The surface this nanobody covers on its target, an MPN domain-containing protein from Bacillota, centres on a helix bearing both hydrophobic and positively charged side chains, with loops and strands alongside. All structures and binding outcomes here are computed predictions, and none comes from an experiment.

Target sequence: MIIKLKDELYQKLLNHTQAEFPNEACGLVAGVITDDEIEVKEVYTMTNLDASAEHFTMDPKEQFAVVKEVRNKGYDLIGNYHSHPFTPSRPSEEDKRLAYDEDAIYFILSLKDEDPVLKAFSIKEQKDVTQVEIELI

Starting nanobody sequence: QVQLQESGGGLVQPGGSLRLSCAASGSTSGLFGIGWYRQVPGKERELVATITILSPKTFADSARGRFTISRGNAKNTVYLQMNNLKPEDTAVYYCWSADLDSDEDETWGQGTQVTVSS

Backbone model:
């Protein structure tokens, strides 16, 4: 399983996370899922209601609008992203506890170091983390 | 079309508890989410807590740890248990729902007043 992410969409995600620094940014990711590949088609930037560097809450009304659009475009909802302003790109204990959807991909962008680091994860049983490869295209 | 009926508001002293109920009726085949927002006069409605297909429990920061949201058995009823209530919790609490199949995207209840005062 490999995630194909166009630079344009990566930049959209990165720009959002940098604009929200030092708070966590968050959003939803949609596209096309096949047996061997996930192709990201859209990145939906969202409001973090918590205004926090350590956790995020997406507004359910914003989520509804996105899910409706994703459905209308015929895409799959791939998962979500959030940023770690001061910690590495790996799920925290809270991130794992909140990973209710085992089929979702959890994207984490770290701004801890000068060069941003984006990683993607599959999380099973709210504890078993597997990194999923991203290919920037 | 979904219709929402709230109940359970009232006057309570600081530190007290209230339980709000919201019953959703009508066509609910495409229900995305149901829950609670609240409004203080002169301000916009703000999230309190919801259950959606994307998250079984979503709480605003102000509610986390003090409030619990749950669904009734075999029914489109949602409950908000509010504990350790504070004066800043005083507001009109609105049930909210969103439905992917309905002609109206979102539905709001009429609201129930919660007043926390000594």
């Amino acid at each position: 399983m490999i995630i194909k992410l166009k630079d344009e969409l990566y930049q959209k995600l990165l720009n959002h996370t940098q604009a929200e620094f030092p708070n966590e940014a968050c959003g939803l990711v949609a596209g096309v899922i096949t047996d061997d590949e996930i192709e990201v088609k859209e990145v939906y930037t969202m409001t973090n209601l918590d205004a926090s560097a350590e956790h995020f809450t997406m507004d359910p009304k914003e989520q509804f609008a996105v899910v409706k659009e994703v459905r209308n475009k015929g895409y799959d909802l791939i998962g979500n992203y959030h940023s770690h302003p001061f910690t590495p790109s790996r799920p925290s204990e809270e991130d794992k506890r909140l990973a209710y959807d085992e089929d979702a991909i959890y994207f984490i962008l770290s701004l801890k170091d000068e060069d941003p680091v984006l990683k993607a994860f599959s999380i099973k049983e709210q504890k078993d983390v597997t990194q999923v490869e991203i290919e920037l295209i | 079309q979904v219709q929402l009926q709230e109940s359970g508001g009232g006057l309570v002293q600081p530190g007290g508890s209230l339980r709000l109920s919201c019953a959703a009726s009508g066509s609910t085949s495409g229900l995305f989410g149901i829950g609670w927002y609240r409004q203080v006069p002169g301000k916009e409605r703000e999230l309190v807590a919801t259950i959606t297909i994307l998250s079984p429990k979503t709480f605003a920061d102000s509610a986390r740890g003090r409030f619990t949201i749950s669904r009734g058995n075999a029914k489109n009823t949602v409950y908000l248990q509010m504990n350790n209530l504070k004066p800043e919790d005083t507001a009109v609490y609105y049930c909210w729902s969103a439905d992917l199949d309905s002609d109206e995207d979102e539905t709001w209840g009429q609201g129930t007043q919660v007043t926390v005062s000594s």

Residues are numbered sequentially along each chain, not by an antibody convention. At the start, binder Phe32 and Leu100 lie against target Phe64 and Val67. In CDR3, binder Asp101, Asp105 and Glu106 form salt bridges with target Arg71, Lys68 and Lys61, respectively. Each candidate carries mutations in the binder and is compared with the baseline, the best design so far.

The prediction flags T58Y+D99E as a loss of affinity. The larger Tyr58 in CDR2 rests against target Thr57, while Glu99 in CDR3 only grazes target Phe64, as aspartate did. Hydrogen bonds from binder Tyr37 to target Asp59 and from binder Leu100 to target Arg71 disappear. Although binder Thr52 gains one to target Gln63, the exchange seems unfavorable.

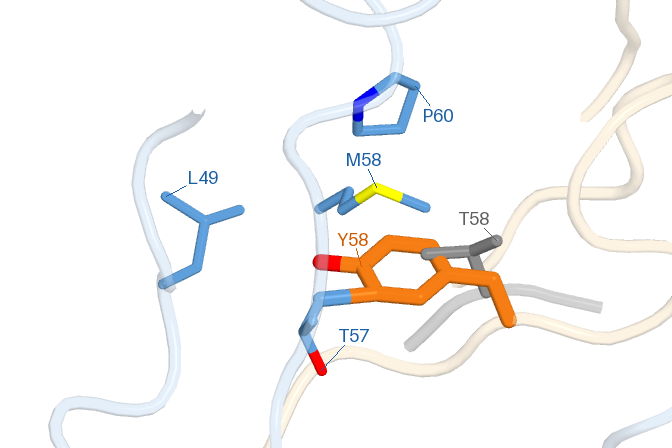
T58Y is shown with target Leu49, Thr57, Met58 and Pro60, with the old side chain gray, the new one orange and target residues blue. Only one of the repeated predictions is pictured each time, with dashes for its possible hydrogen bonds; the text follows the consensus of the predictions, so the two can differ.

Judged against the baseline, P56L+L100E leaves predicted binding about the same. The nanobody shifts, and Leu56 meets target Leu28, Gln63 and Leu77 where proline met target Tyr100. Glu100 gives up leucine's hold on target Phe64, Val67 and Lys68 and touches target Ala65. The new contacts may offset the lost ones, and the baseline stays.

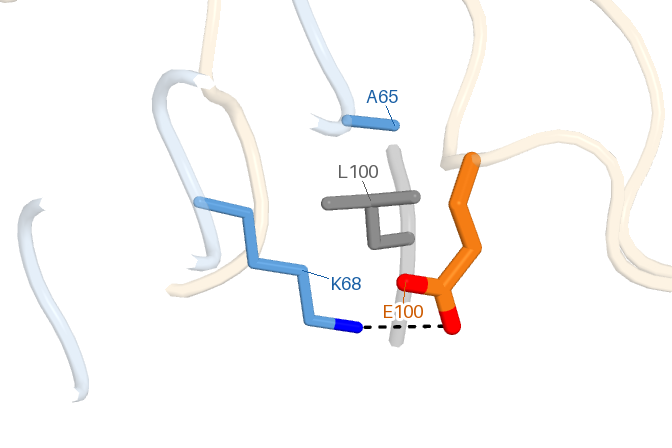
L100E is shown near target Ala65 and Lys68, with the old binder laid onto the new pose.

Candidate T52A+A98V+E106R brings a large predicted loss of affinity. No reliable pose emerges, so only the old contacts offer clues. Arg106 puts a positive charge where glutamate paired with target Lys61, which plausibly causes repulsion. Val98 also adds bulk beside target Phe64, while Ala52 replaces a threonine that had little contact.

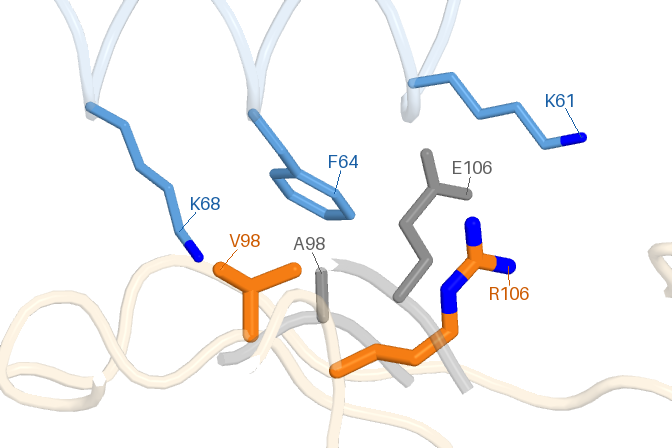
A98V and E106R are shown with target Lys61, Phe64 and Lys68.

For T50E+L100V+D101G, the flag is a large drop in predicted affinity. The binder again cannot be placed with confidence. The mutations put a charge next to nonpolar target Pro60, shorten the side chain covering target Phe64 and Val67, and remove the partner of target Arg71. Their separate costs are unknown.

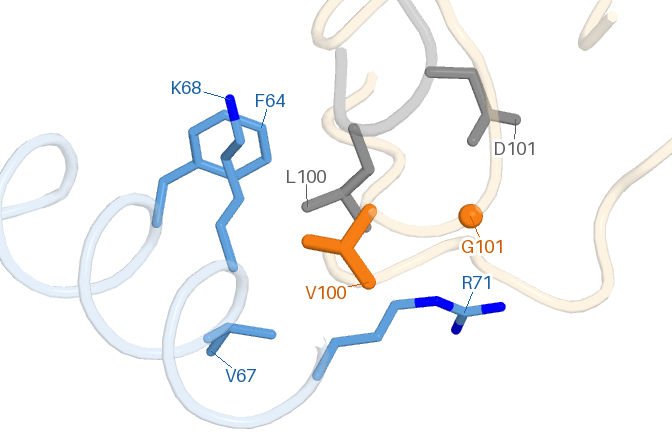
L100V and D101G are shown with target Phe64, Val67, Lys68 and Arg71.

Against the baseline, P56L+T58K+D99T confers greatly diminished predicted binding. Its pose is too uncertain to interpret, and the old threonine and aspartate made only faint contacts. P56L was tolerated alongside L100E, so suspicion falls on its new companions or on the combination.

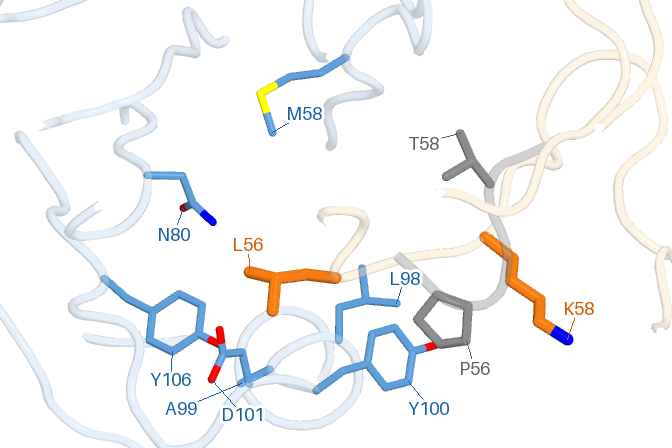
P56L and T58K are shown near target Met58, Asn80, Leu98 and Tyr100, with the variant laid onto the earlier design's pose.

Candidate L54P+S55T+L100F yields a predicted affinity loss. Leu54 lay against target Gln63 and Leu77, but neither Pro54 nor Thr55 keeps a steady contact. Phe100 still covers the target helix, although the backbone hydrogen bond and the neighboring salt bridge to target Arg71 are lost. Loosening both CDR2 and CDR3 probably accounts for the decline.

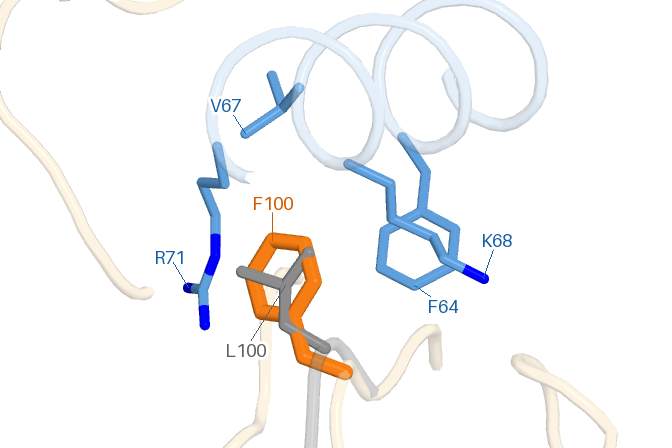
L100F is shown with target Phe64, Val67, Lys68 and Arg71.

The prediction flags G30S+T52N+F59I as an affinity gain. Asn52 hydrogen-bonds to target Gln63, which threonine only brushed, and Ile59 makes a backbone hydrogen bond to target Thr57. Position 30 in CDR1 has no steady contact before or after. Nearby, binder Ile51 reaches target Tyr100, and binder Leu54 gains backbone hydrogen bonds to target Asn80 and Asp101. The benefit seems to come from a better-seated CDR2, and this candidate becomes the baseline.

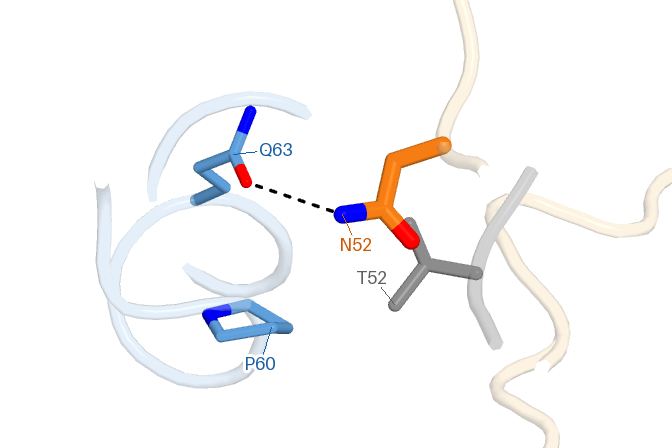
T52N is shown with target Pro60 and Gln63.

Judged against this new baseline, I53T+K57L+L100I improves predicted binding. Leu57 keeps lysine's backbone hydrogen bond with target Leu98 and its contact with target Tyr100, and now also nestles against that leucine. A nonpolar side chain plausibly suits these neighbors better than a charged one. Thr53 remains peripheral, while Ile100 keeps target Val67 and Arg71 but lets go of target Phe64. All three mutations are carried forward.

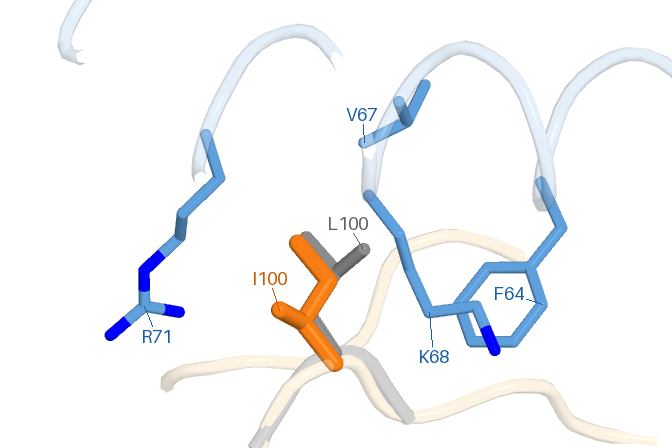
L100I is shown with target Phe64, Val67, Lys68 and Arg71.

Candidate T58S+D105G gives a predicted affinity gain. Ser58 stays against target Pro60 and adds a hydrogen bond to the backbone of target Met58, a residue that binder Pro56 now contacts too. Gly105 gives up aspartate's salt bridge to target Lys68 and most of its contact with target Phe64. That bridge is evidently dispensable here, perhaps because exposed charges are already well solvated by water. The pair joins the baseline.

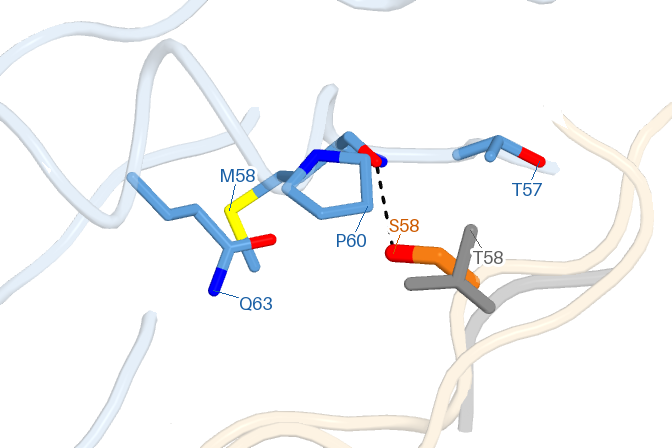
T58S is shown with target Thr57, Met58, Pro60 and Gln63.

F32W+D101N is flagged as making little difference to predicted affinity. Trp32 keeps phenylalanine's contacts with target Gln63, Phe64 and Val67 and extends to target Pro60. Asn101 loses the salt bridge and scarcely reaches target Arg71. The changes may cancel, or each may matter little, and neither is kept.

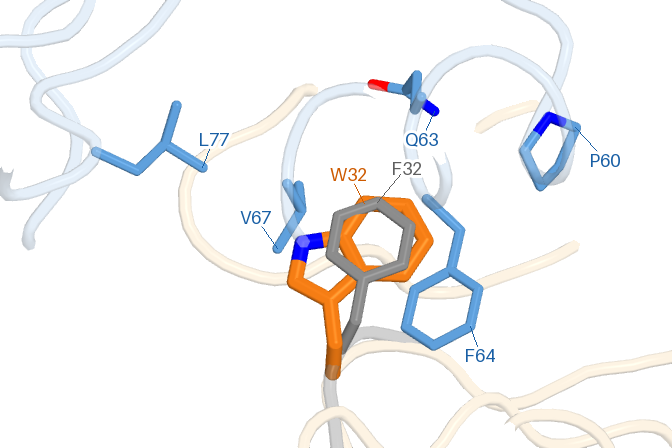
F32W is shown with target Pro60, Gln63, Phe64, Val67 and Leu77.

Compared with the baseline, F32Y+P56I sharply diminishes predicted binding. Tyr32 stays on the target helix and hydrogen-bonds to its Gln63. Binder Pro56 had by now settled among target Phe56, Met58, Asn80, Leu98 and Tyr106, whereas Ile56 merely skims target Gln63. Binder Leu54 also loses its backbone hydrogen bonds. Proline's compact ring may both fill this pocket and hold CDR2 in shape, a role it lacked in the starting pose when leucine was tried.

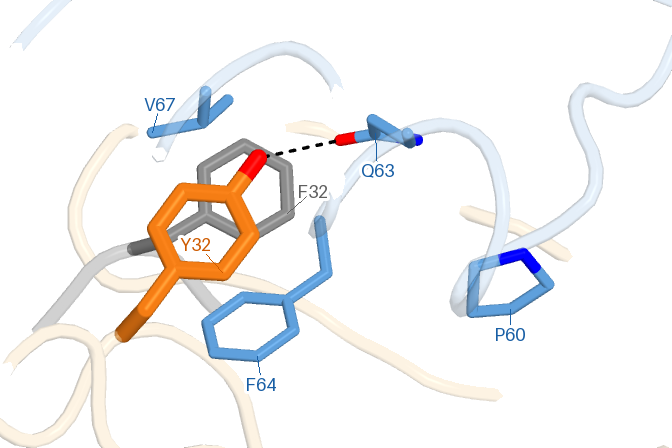
F32Y is shown with target Pro60, Gln63, Phe64 and Val67.

Candidate F32Y+L57D+I100L produces a large predicted affinity loss. Tyr32 retains only target Val67. Asp57 still touches target Tyr100 but loses both the backbone bond and the packing with target Leu98, suggesting that a carboxylate fits poorly in this nonpolar spot. Leu100 regains target Phe64 and Lys68 without rescuing the candidate.

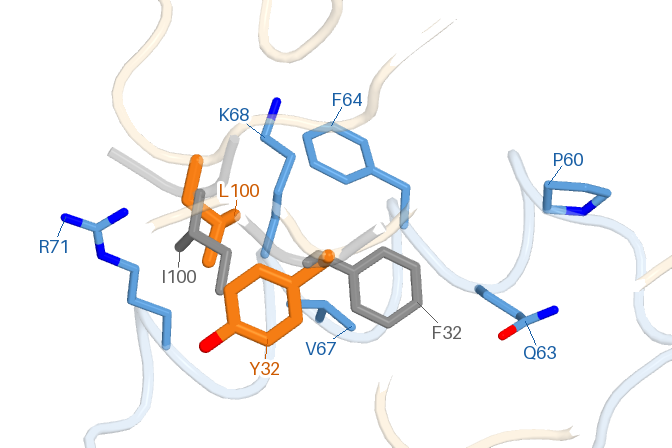
I100L and F32Y are shown with target Pro60, Gln63, Phe64, Val67, Lys68 and Arg71.

The flag on N52Q+L54I+A98L is a predicted loss of affinity. Gln52 leans on target Gln63, which asparagine only grazes in the current baseline. Ile54 keeps its backbone bonds and trades target Asp103 for Ile78 and Gly79, and Leu98 meets target Phe64 as alanine did. These contacts do not explain the decline, but binder Pro56 and Ser58 lose packing with target Met58 and Pro60, hinting that CDR2 is nudged out of place.

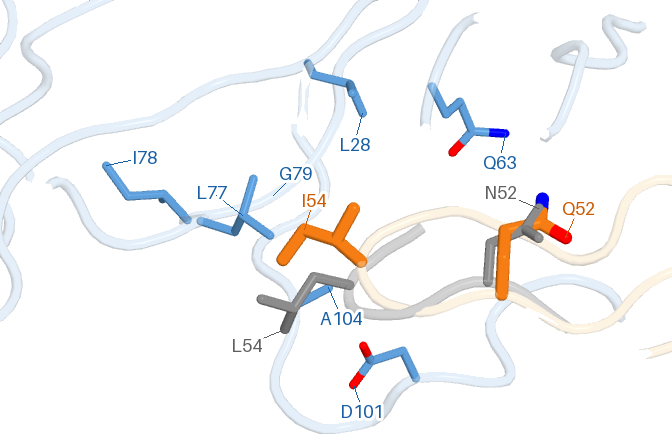
L54I and N52Q are shown with target Gln63, Leu77, Ile78, Gly79 and Ala104.

Judged against the baseline, D99S+D101N confers essentially no change in predicted binding. Ser99, like aspartate, is only just in touch with target Phe64, and Asn101 replaces the salt bridge to target Arg71 with a hydrogen bond. Neither negative charge appears essential, but the baseline stands.

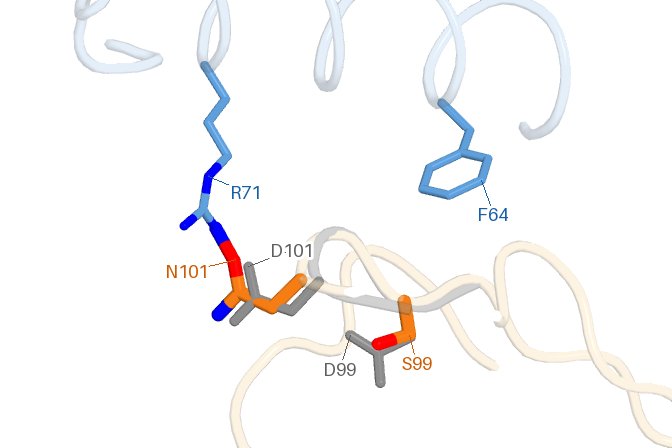
D101N and D99S are shown with target Phe64 and Arg71.

Candidate I51F+L57T+I59M comes out with a predicted affinity loss. Phe51 touches target Tyr100 as isoleucine did, and Thr57 and Met59 keep their backbone hydrogen bonds. However, Thr57 no longer reaches target Tyr100, and Met59 loses isoleucine's contact with target Leu98. Thinner hydrophobic coverage of this patch is a likely cause.

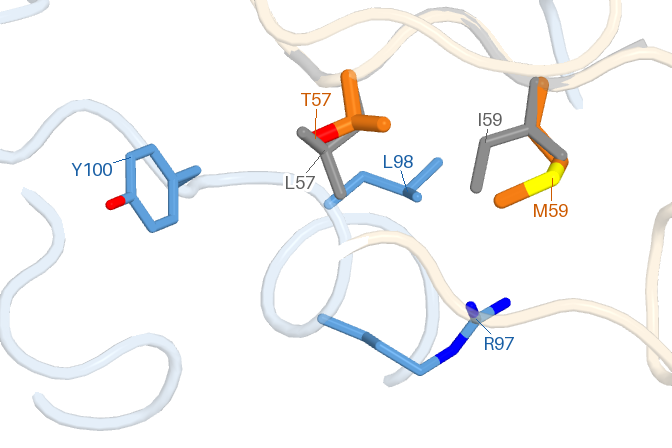
L57T and I59M are shown with target Arg97, Leu98 and Tyr100.

The best design overall carries G30S+T52N+I53T+K57L+T58S+F59I+L100I+D105G. It is predicted to bind far better than the starting nanobody, with a confidently modelled interface.

Final nanobody sequence: QVQLQESGGGLVQPGGSLRLSCAASGSTSSLFGIGWYRQVPGKERELVATINTLSPLSIADSARGRFTISRGNAKNTVYLQMNNLKPEDTAVYYCWSADIDSDEGETWGQGTQVTVSS

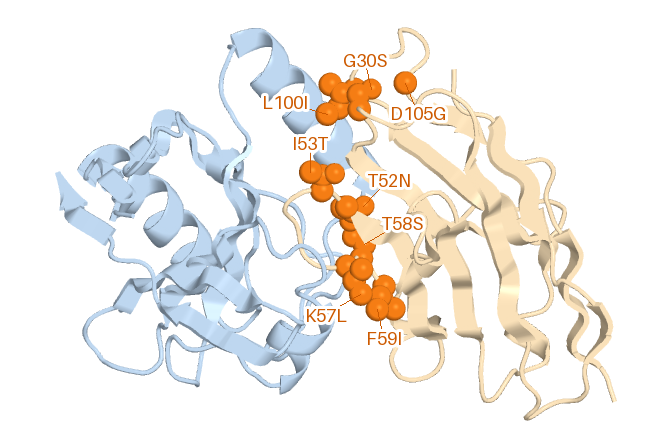
The whole final complex is shown with the target pale blue, the binder pale orange and the side chains that differ from the start as orange spheres.

Because mutations always came in groups, the preferences at individual positions are inferences. The predictions chiefly favor a closely seated CDR2, held by backbone hydrogen bonds from binder positions 54, 57 and 59. It does best with leucine at 54 against target Leu77, proline at 56 in the pocket by target Met58 and Tyr106, and a small hydroxyl side chain at 58. Aliphatic residues at 51, 57 and 59 cover target Leu98 and Tyr100.

On the target helix, the predictions favor phenylalanine or tryptophan at binder position 32, alanine at 98 and a branched hydrophobic residue such as isoleucine at 100. Binder Glu106 is worth keeping opposite target Lys61, whereas the acids at binder positions 99, 101 and 105 appear replaceable. They argue against disturbing the seated Pro56, putting polar residues at 57 or long ones at 58, using tyrosine at 32, adding a charge at 50 or reversing the charge at 106.